Mutating a nanobody against a Paenibacillus DNA modification methylase

Target, DNA modification methylase from Paenibacillus: MNITYGDIIQLGRHRLVCGDSTITEDIDKLMEGRKADMCFTDPPYTAFGSSTGLKNVVDTKMIEPFLRATLSNLKDAVKEFGHLYITCDYRTYHAWRNWADKIYLPLKNIIVWVKAEGGGFGSNYTNCHEFIMFYHREPDANKIASHARRNGIKTILGKGNVWRFNKVCRKLSEKLHNAEKPLQMVVGAIQNSSEPGDVVIDFFGGSGTTLIACEQTDRTCYMMEIDPDYCQTIIERWEKETGGKARIISR

Starting nanobody, numbered sequentially rather than by an antibody scheme: QVQLVETGGGLVQAGGSLRLSCAASGRAFNLYSMAWFRQAPGTEREFVALIFRHGRTDYADSVKGRFVISRDNDKNMAYLQMNSLKSEDTAIYYCGALVLLRDSSSGRAYFEDYWGQGTQVTVSS

The two are predicted to dock like this:
Amino acid sequence: MNITYGDIIQLGRHRLVCGDSTITEDIDKLMEGRKADMCFTDPPYTAFGSSTGLKNVVDTKMIEPFLRATLSNLKDAVKEFGHLYITCDYRTYHAWRNWADKIYLPLKNIIVWVKAEGGGFGSNYTNCHEFIMFYHREPDANKIASHARRNGIKTILGKGNVWRFNKVCRKLSEKLHNAEKPLQMVVGAIQNSSEPGDVVIDFFGGSGTTLIACEQTDRTCYMMEIDPDYCQTIIERWEKETGGKARIISR
Amino acid sequence: QVQLVETGGGLVQAGGSLRLSCAASGRAFNLYSMAWFRQAPGTEREFVALIFRHGRTDYADSVKGRFVISRDNDKNMAYLQMNSLKSEDTAIYYCGALVLLRDSSSGRAYFEDYWGQGTQVTVSS
């Protein structure tokens, strides 16, 4: 299947757009006027990987307009009282936090994903964790803040904010994806913050872990991925998981 | 890699106008967001304007309504039209480019940024 920018793909109940999450028109193609019940997404960090980590201590002022557009678009795409899980690391946390405060998207927790011991090297200390920022989509004016809505996660995964999951490793023949989030971690977040039949968004699809987690938990995933090759990876992964057939439904 | 060259700086009287140009060389210009930053002596580099790859724009509050960022993907150019210039606009103006990439070995998305050498804008009053 030849995926190009702008394509809309149906994967059973799930929807994938090859598009740019900073562009409102592309989000509209994905969402079709709906809003999601929750978000789990892994937006870009400033520097990753062995080959790229030496090239780019990206000036955080350069990326701030992107972070502002991304966070604003995510807030607008999630229903009032919905939860947003957004991964980051220490380099960009302050920029996310600053804008979240300005648009009234309350950060309620930082979840620490602890990877297996002996993770990749960092500056003087081994990098063994990443952050997952946990936000509540609160209504403007914050009319009623019931305790049940603010604490509406289920205890399926456990109650702590330190999540211990090993990194995903794949055989070389399957294209190793060291940064791929563990499927069961994403499943747990989805089960904690949504019900079967609910809509989950991910505007940075990557290898499609959020979509597969939605497939396994009877949620519907609305996913965006800008890279056509990664859109093809997502399609192949879902077809292998389900035996179903994805189809391009426009453009 | 992307190389960026700014032109169009110079001396202008307050209330006047200048148009800055940024020529980008390299592949796939249409994948980049383009930005202008500025730096006056003794200050930090300050965001001025950004245009996303598909035309959405964002501006610093200090320049809204006076500056217009634009791009021409066929010519690999970004522009900053500066109107109603004030002495506070005096600075070195830098063109920046931001691209979202995926690392082939890890699959993780990341940013790269590129910067021009800057062009001086001086607003006399």

Every structure and binding outcome here was computed, and none was measured.

1. D58→G/L100→F/A109→G/F111→Y appeared neutral for predicted binding, so the starting design stayed. Binder position 58 lost its salt bridge to target R68. In CDR3, F100 reached target I226, G109 made a backbone hydrogen bond with target Y45, and Y111 traded contact with target F66 for a backbone bond to A47. The gains and losses may have cancelled.

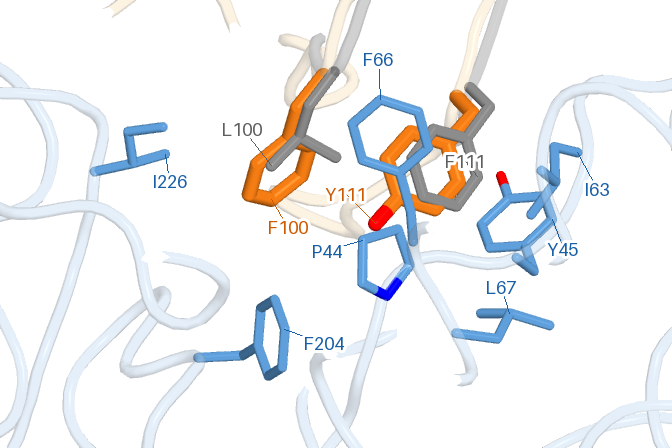
F111→Y and L100→F near target P44, Y45, F66 and I226, with old side chains gray, new ones orange and target residues blue. Throughout, dashed lines are the polar contacts of just the one model drawn; the description keeps to bonds found in a majority of the models.

2. The binder was changed by F52→S/R108→S, and modelled binding suffered. F52 had rested against target T22 and F66, while R108 had formed salt bridges with target D42 and E130 and a hydrogen bond with Y45. The short, neutral serines kept none of this, and the pose shifted. Either loss could explain the decline, and neither mutation was kept.

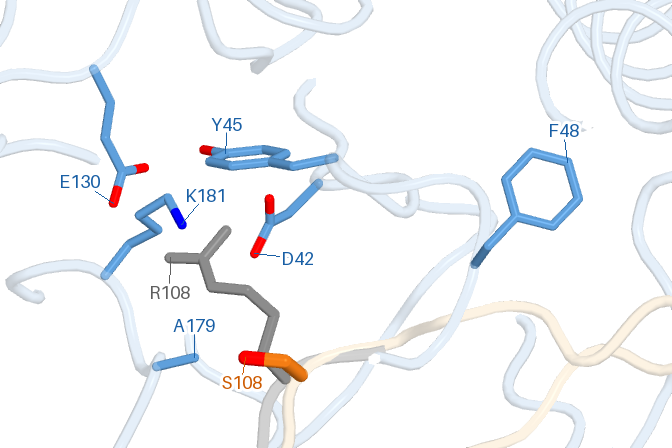
R108→S with target D42, Y45, E130 and A179.

3. For R102→S, the prediction was essentially unchanged affinity. This CDR3 position gave up its salt bridge to target E225 but still touched Y230, and binder D103 picked up a backbone hydrogen bond to that tyrosine. The bridge therefore seemed dispensable, or at least replaceable by small gains elsewhere. The starting design remained the best so far.

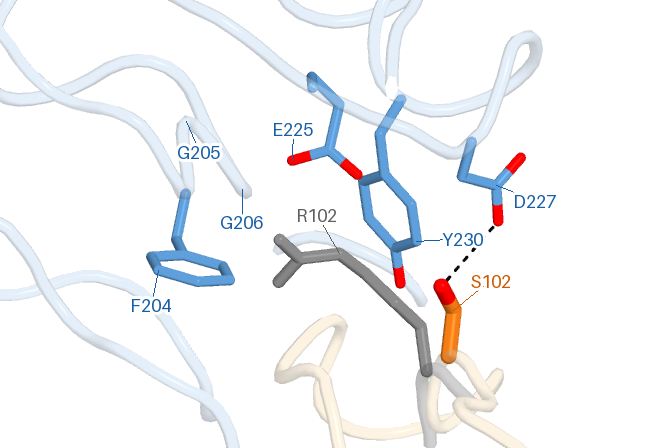
R102→S beside target E225, D227 and Y230.

4. The D58→M/D103→S/S106→G/Y110→E mutant was expected to bind more weakly than the best design so far. M58 lay against target P65 but could not pair with R68, and E110 lost the tyrosine's contact with target F48. Binder S103 and G106 hydrogen-bonded to target Y230, while position 106 let go of target A179. No single loss could be blamed, and the set was dropped.

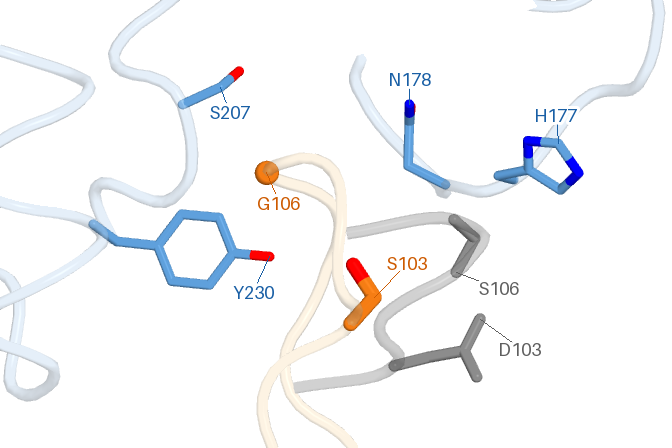
S106→G and D103→S near target H177, N178 and Y230, with the old binder laid onto the new pose.

5. A109→L appeared to boost predicted binding and was carried forward. Both side chains at this CDR3 position sat against target P44, and the larger leucine may have covered that nonpolar ring better. The benefit could also have been indirect: binder Y32 in CDR1 gained hydrogen bonds to target D20 and T22, although binder D58 lost its bridge to target R68.

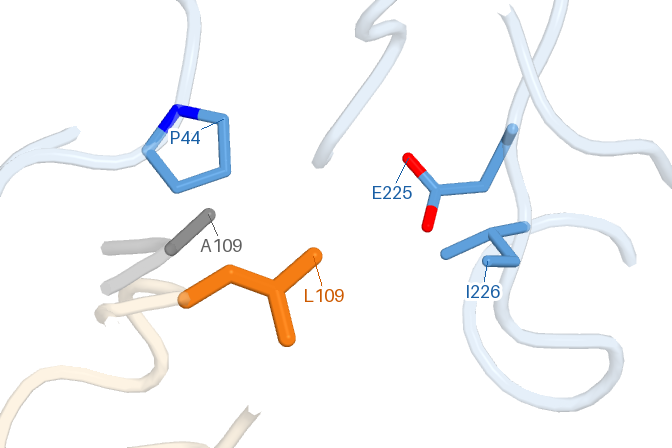
A109→L next to target P44, E225 and I226.

6. Adding S33→I/S106→T enhanced computed binding, and both joined L109 in the best design so far. In CDR1, I33 settled against target M62, which serine had only grazed, a sensible pairing of hydrophobic side chains. T106, like the serine before it, only brushed the target around N178 and A179. That made I33 the easier explanation, but the mutations were not tested separately and several framework contacts also changed.

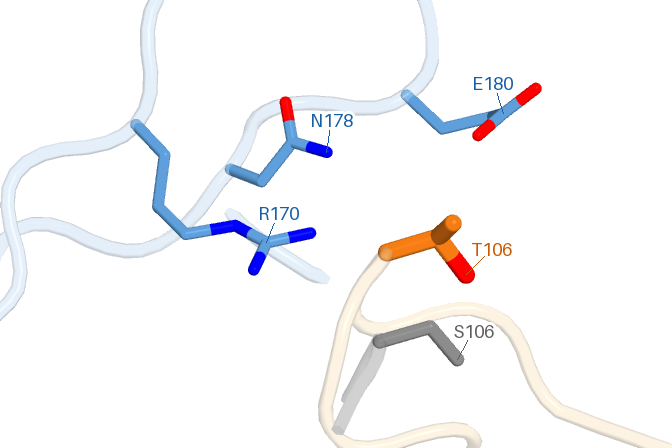
S106→T near target R170, N178 and E180.

7. With L109→F/Y114→R, predicted affinity stayed about level, and the pair was not adopted. F109 held on to target P44 and extended to I226 and D227, while binder position 114 made no lasting contact as either residue. Elsewhere, binder Y110 came away from target Y45, and binder R56 approached the like-charged target R68, possibly offsetting the added contact.

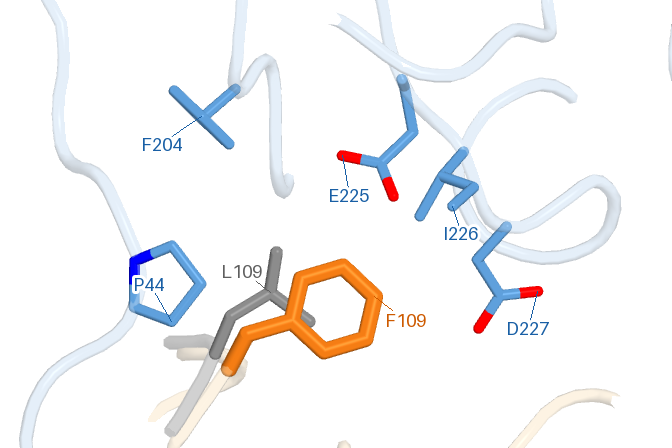
L109→F with target P44, I226 and D227.

8. The L50→S/L98→F/S105→E/L109→V mutant was expected to bind far more weakly than the best design so far, and was discarded. F98 kept target M62 but lost I63, E105 lost a backbone hydrogen bond to target N178, and V109 lost one to target Y45. The pose also moved, breaking binder Y32's bonds to target D20 and T22. With the disruption so widespread, the cause was hard to assign.

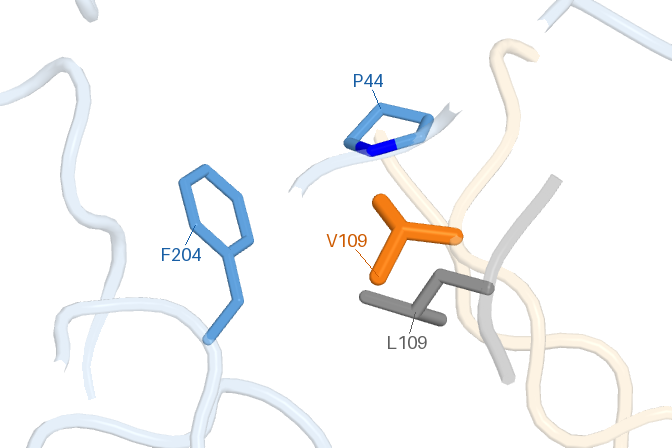
L109→V beside target P44 and F204.

9. L98→W alone appeared to compromise predicted binding severely, so leucine stayed. The tryptophan still met target M62 and I63 and added D59, so the contacts did not explain the drop. One inference, consistent with F98 in mutant 8, was that this CDR3 position had too little room against the target helix for an aromatic ring.

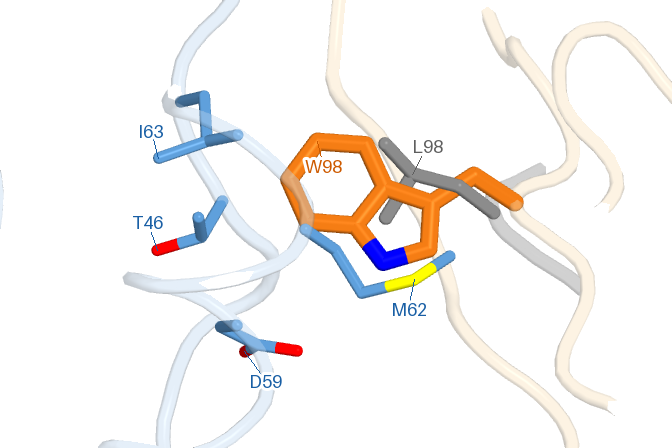
L98→W among target T46, D59, M62 and I63.

10. The binder received L100→T/S105→V, and modelled binding was greatly impaired. L100 had spanned target P44 and I226, whereas the smaller, more polar threonine found no stable partner. V105 lost the backbone hydrogen bond to target N178. Uncovering the hydrophobic patch was a plausible cause, though this pair did not isolate it. Both mutations were left behind.

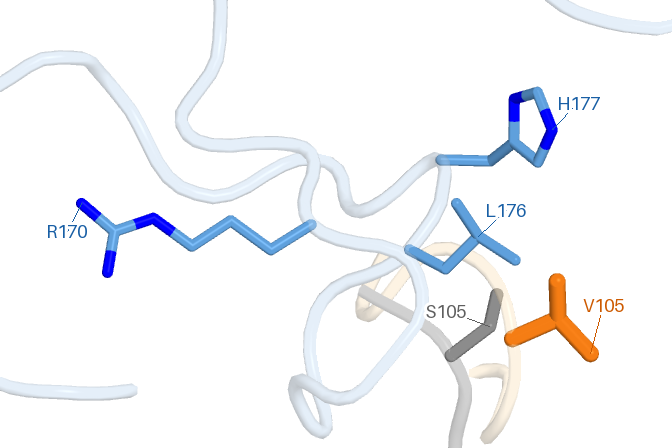
S105→V near target R170, L176 and H177.

11. For H54→K/F111→L/E112→A/D113→P, the prediction was a large loss of affinity, and none was retained. K54 in CDR2 lost histidine's hydrogen bond to target T22. L111 preserved its backbone bonds but no longer reached target I63, and binder F52 came off target T22 and F66. Binder position 112 stayed peripheral, while P113 leaned on target D59. Loosening CDR2 and CDR3 together may have done the damage.

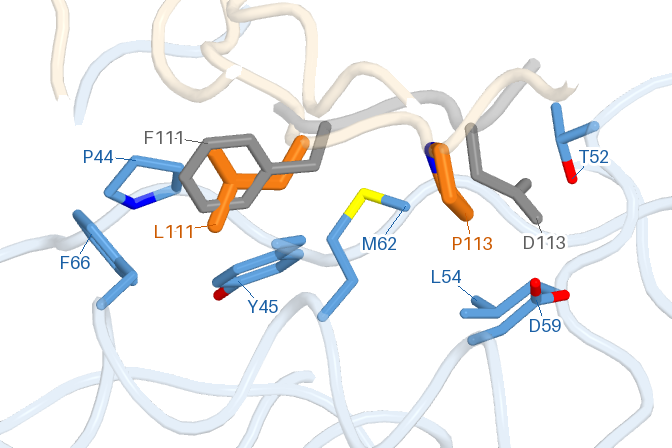
F111→L and D113→P with target P44, Y45, D59 and F66.

12. The Y32→R mutant was expected to bind much more weakly than the best design so far, so tyrosine remained. It had hydrogen-bonded to target D20 and T22 while resting against F66. Arginine offered only a salt bridge to D20, and binder H54 and F111 lost hydrogen bonds to target T22 and Y45, respectively. Matching the charge was apparently a poor substitute for a ring with a polar tip.

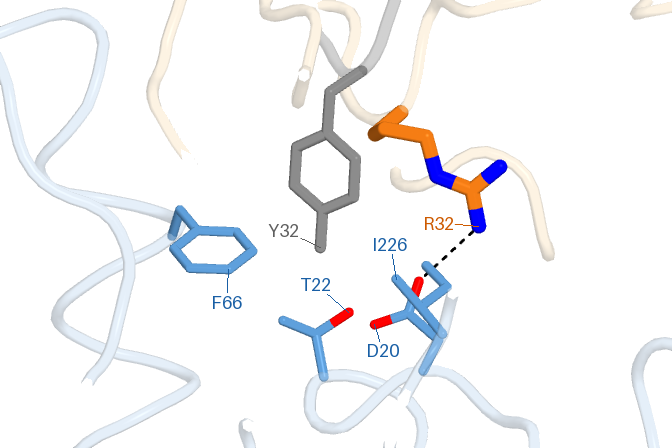
Y32→R beside target D20, T22 and F66.

13. G107→Y appeared neutral in the binding prediction and was not taken forward. Glycine had only skimmed the target, whereas tyrosine lay against target S207 and Y230. As with F109, extra aromatic contact brought no clear benefit, perhaps here because CDR3 gave up glycine's backbone freedom in exchange.

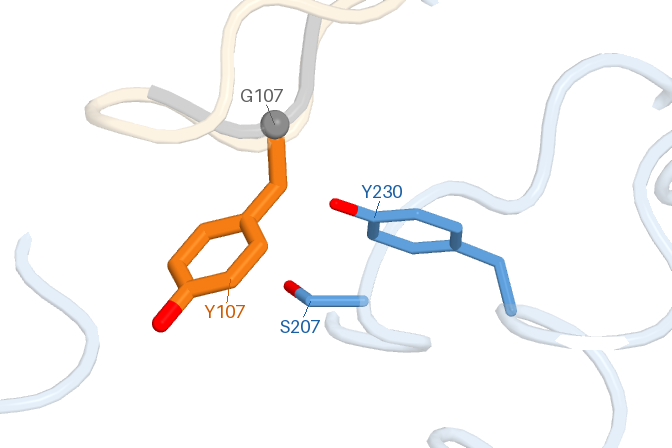
G107→Y with target S207 and Y230.

14. The binder was changed by D58→E/S105→V/L109→A/D113→P, and computed binding improved, making this the best design so far. The longer E58 touched target P65 and restored the salt bridge to R68. P113 replaced a carboxylate near target D59 with a neutral ring, plausibly relieving repulsion at the cost of a hydrogen bond to target S50. A109, back to its starting identity, kept leucine's contacts with target P44 and Y45, while V105 made only a glancing contact. Since V105 and P113 were tolerated here, their companion mutations became the likelier culprits in mutants 10 and 11.

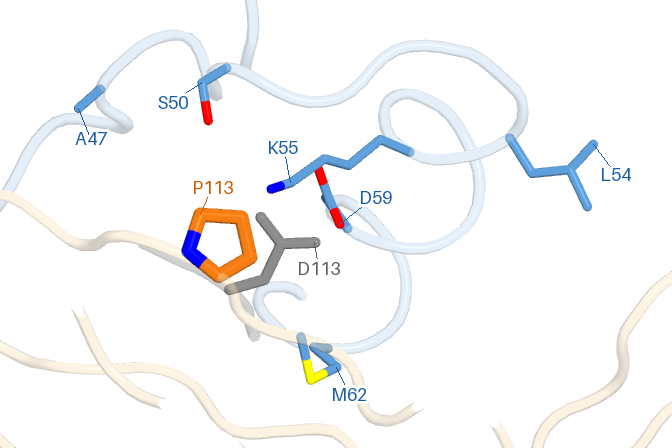
D113→P near target S50, D59 and M62.

15. For Y32→N/G96→W/L100→Y/D103→M, the prediction was a steep fall in affinity, and the set was rejected. N32 lost the bonds to target D20 and T22 and the contact with F66, echoing mutant 12. W96 met target M62 and Y100 added target F66, while M103 stayed marginal. The pose shifted, and binder A35 and F37 lost target M62 and K61, respectively. Removing Y32, adding bulk, or both could have been responsible.

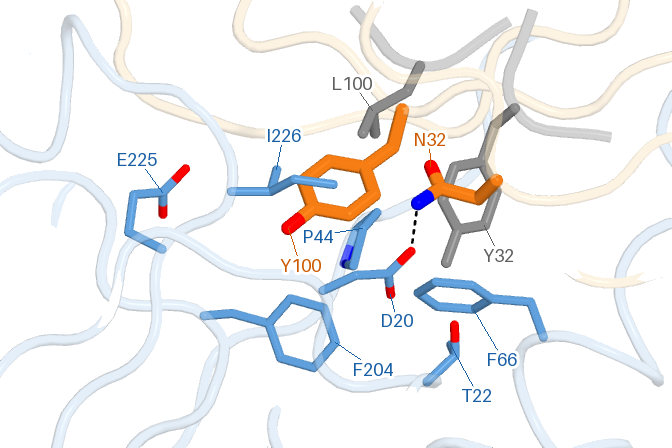
L100→Y and Y32→N with target D20, T22, P44, F66 and I226.

The best design overall was mutant 14, which carried S33→I/D58→E/S105→V/S106→T/D113→P relative to the start. Its interface was confidently modelled, and it was predicted to bind far better than the starting nanobody.

Final sequence: QVQLVETGGGLVQAGGSLRLSCAASGRAFNLYIMAWFRQAPGTEREFVALIFRHGRTEYADSVKGRFVISRDNDKNMAYLQMNSLKSEDTAIYYCGALVLLRDSVTGRAYFEPYWGQGTQVTVSS

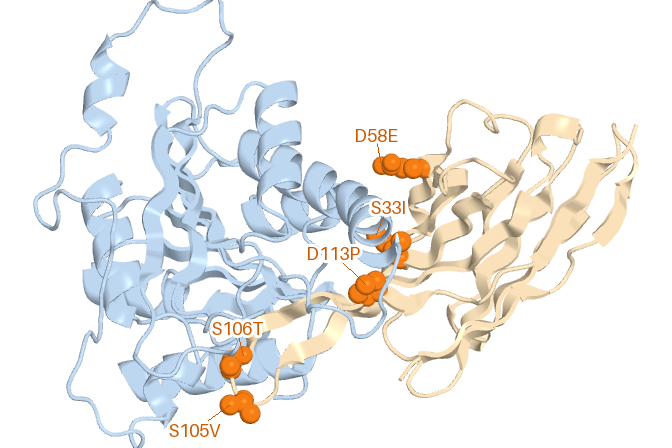
The final complex, with the target pale blue, the binder pale orange and side chains that differ from the start as orange spheres.

The predictions favored a hydrophobic face against the target helix bearing M62, I63, P65 and F66, supplied by binder A35, F37, L50, F52, L98 and W115. At the target's P44 loop, they favored leucine at binder position 100 and an aromatic ring at 111, with backbone hydrogen bonds to target Y45 and A47. Binder position 109 was more forgiving, accepting alanine, leucine or phenylalanine depending on the background.

Around that core, the preferred polar contacts were binder Y32 with target D20 and T22, binder H54 with target T22, and binder R108 with target D42 and E130. The best design also placed glutamate at 58 opposite target R68 and an uncharged residue at 113 beside target D59. Of these preferences, only Y32 was tested alone.

The changes to avoid, by these predictions, were replacing binder Y32, putting an aromatic at 98, and probably swapping F52, L100 or R108 for small polar residues. An added salt bridge or a larger ring did not by itself improve predicted binding.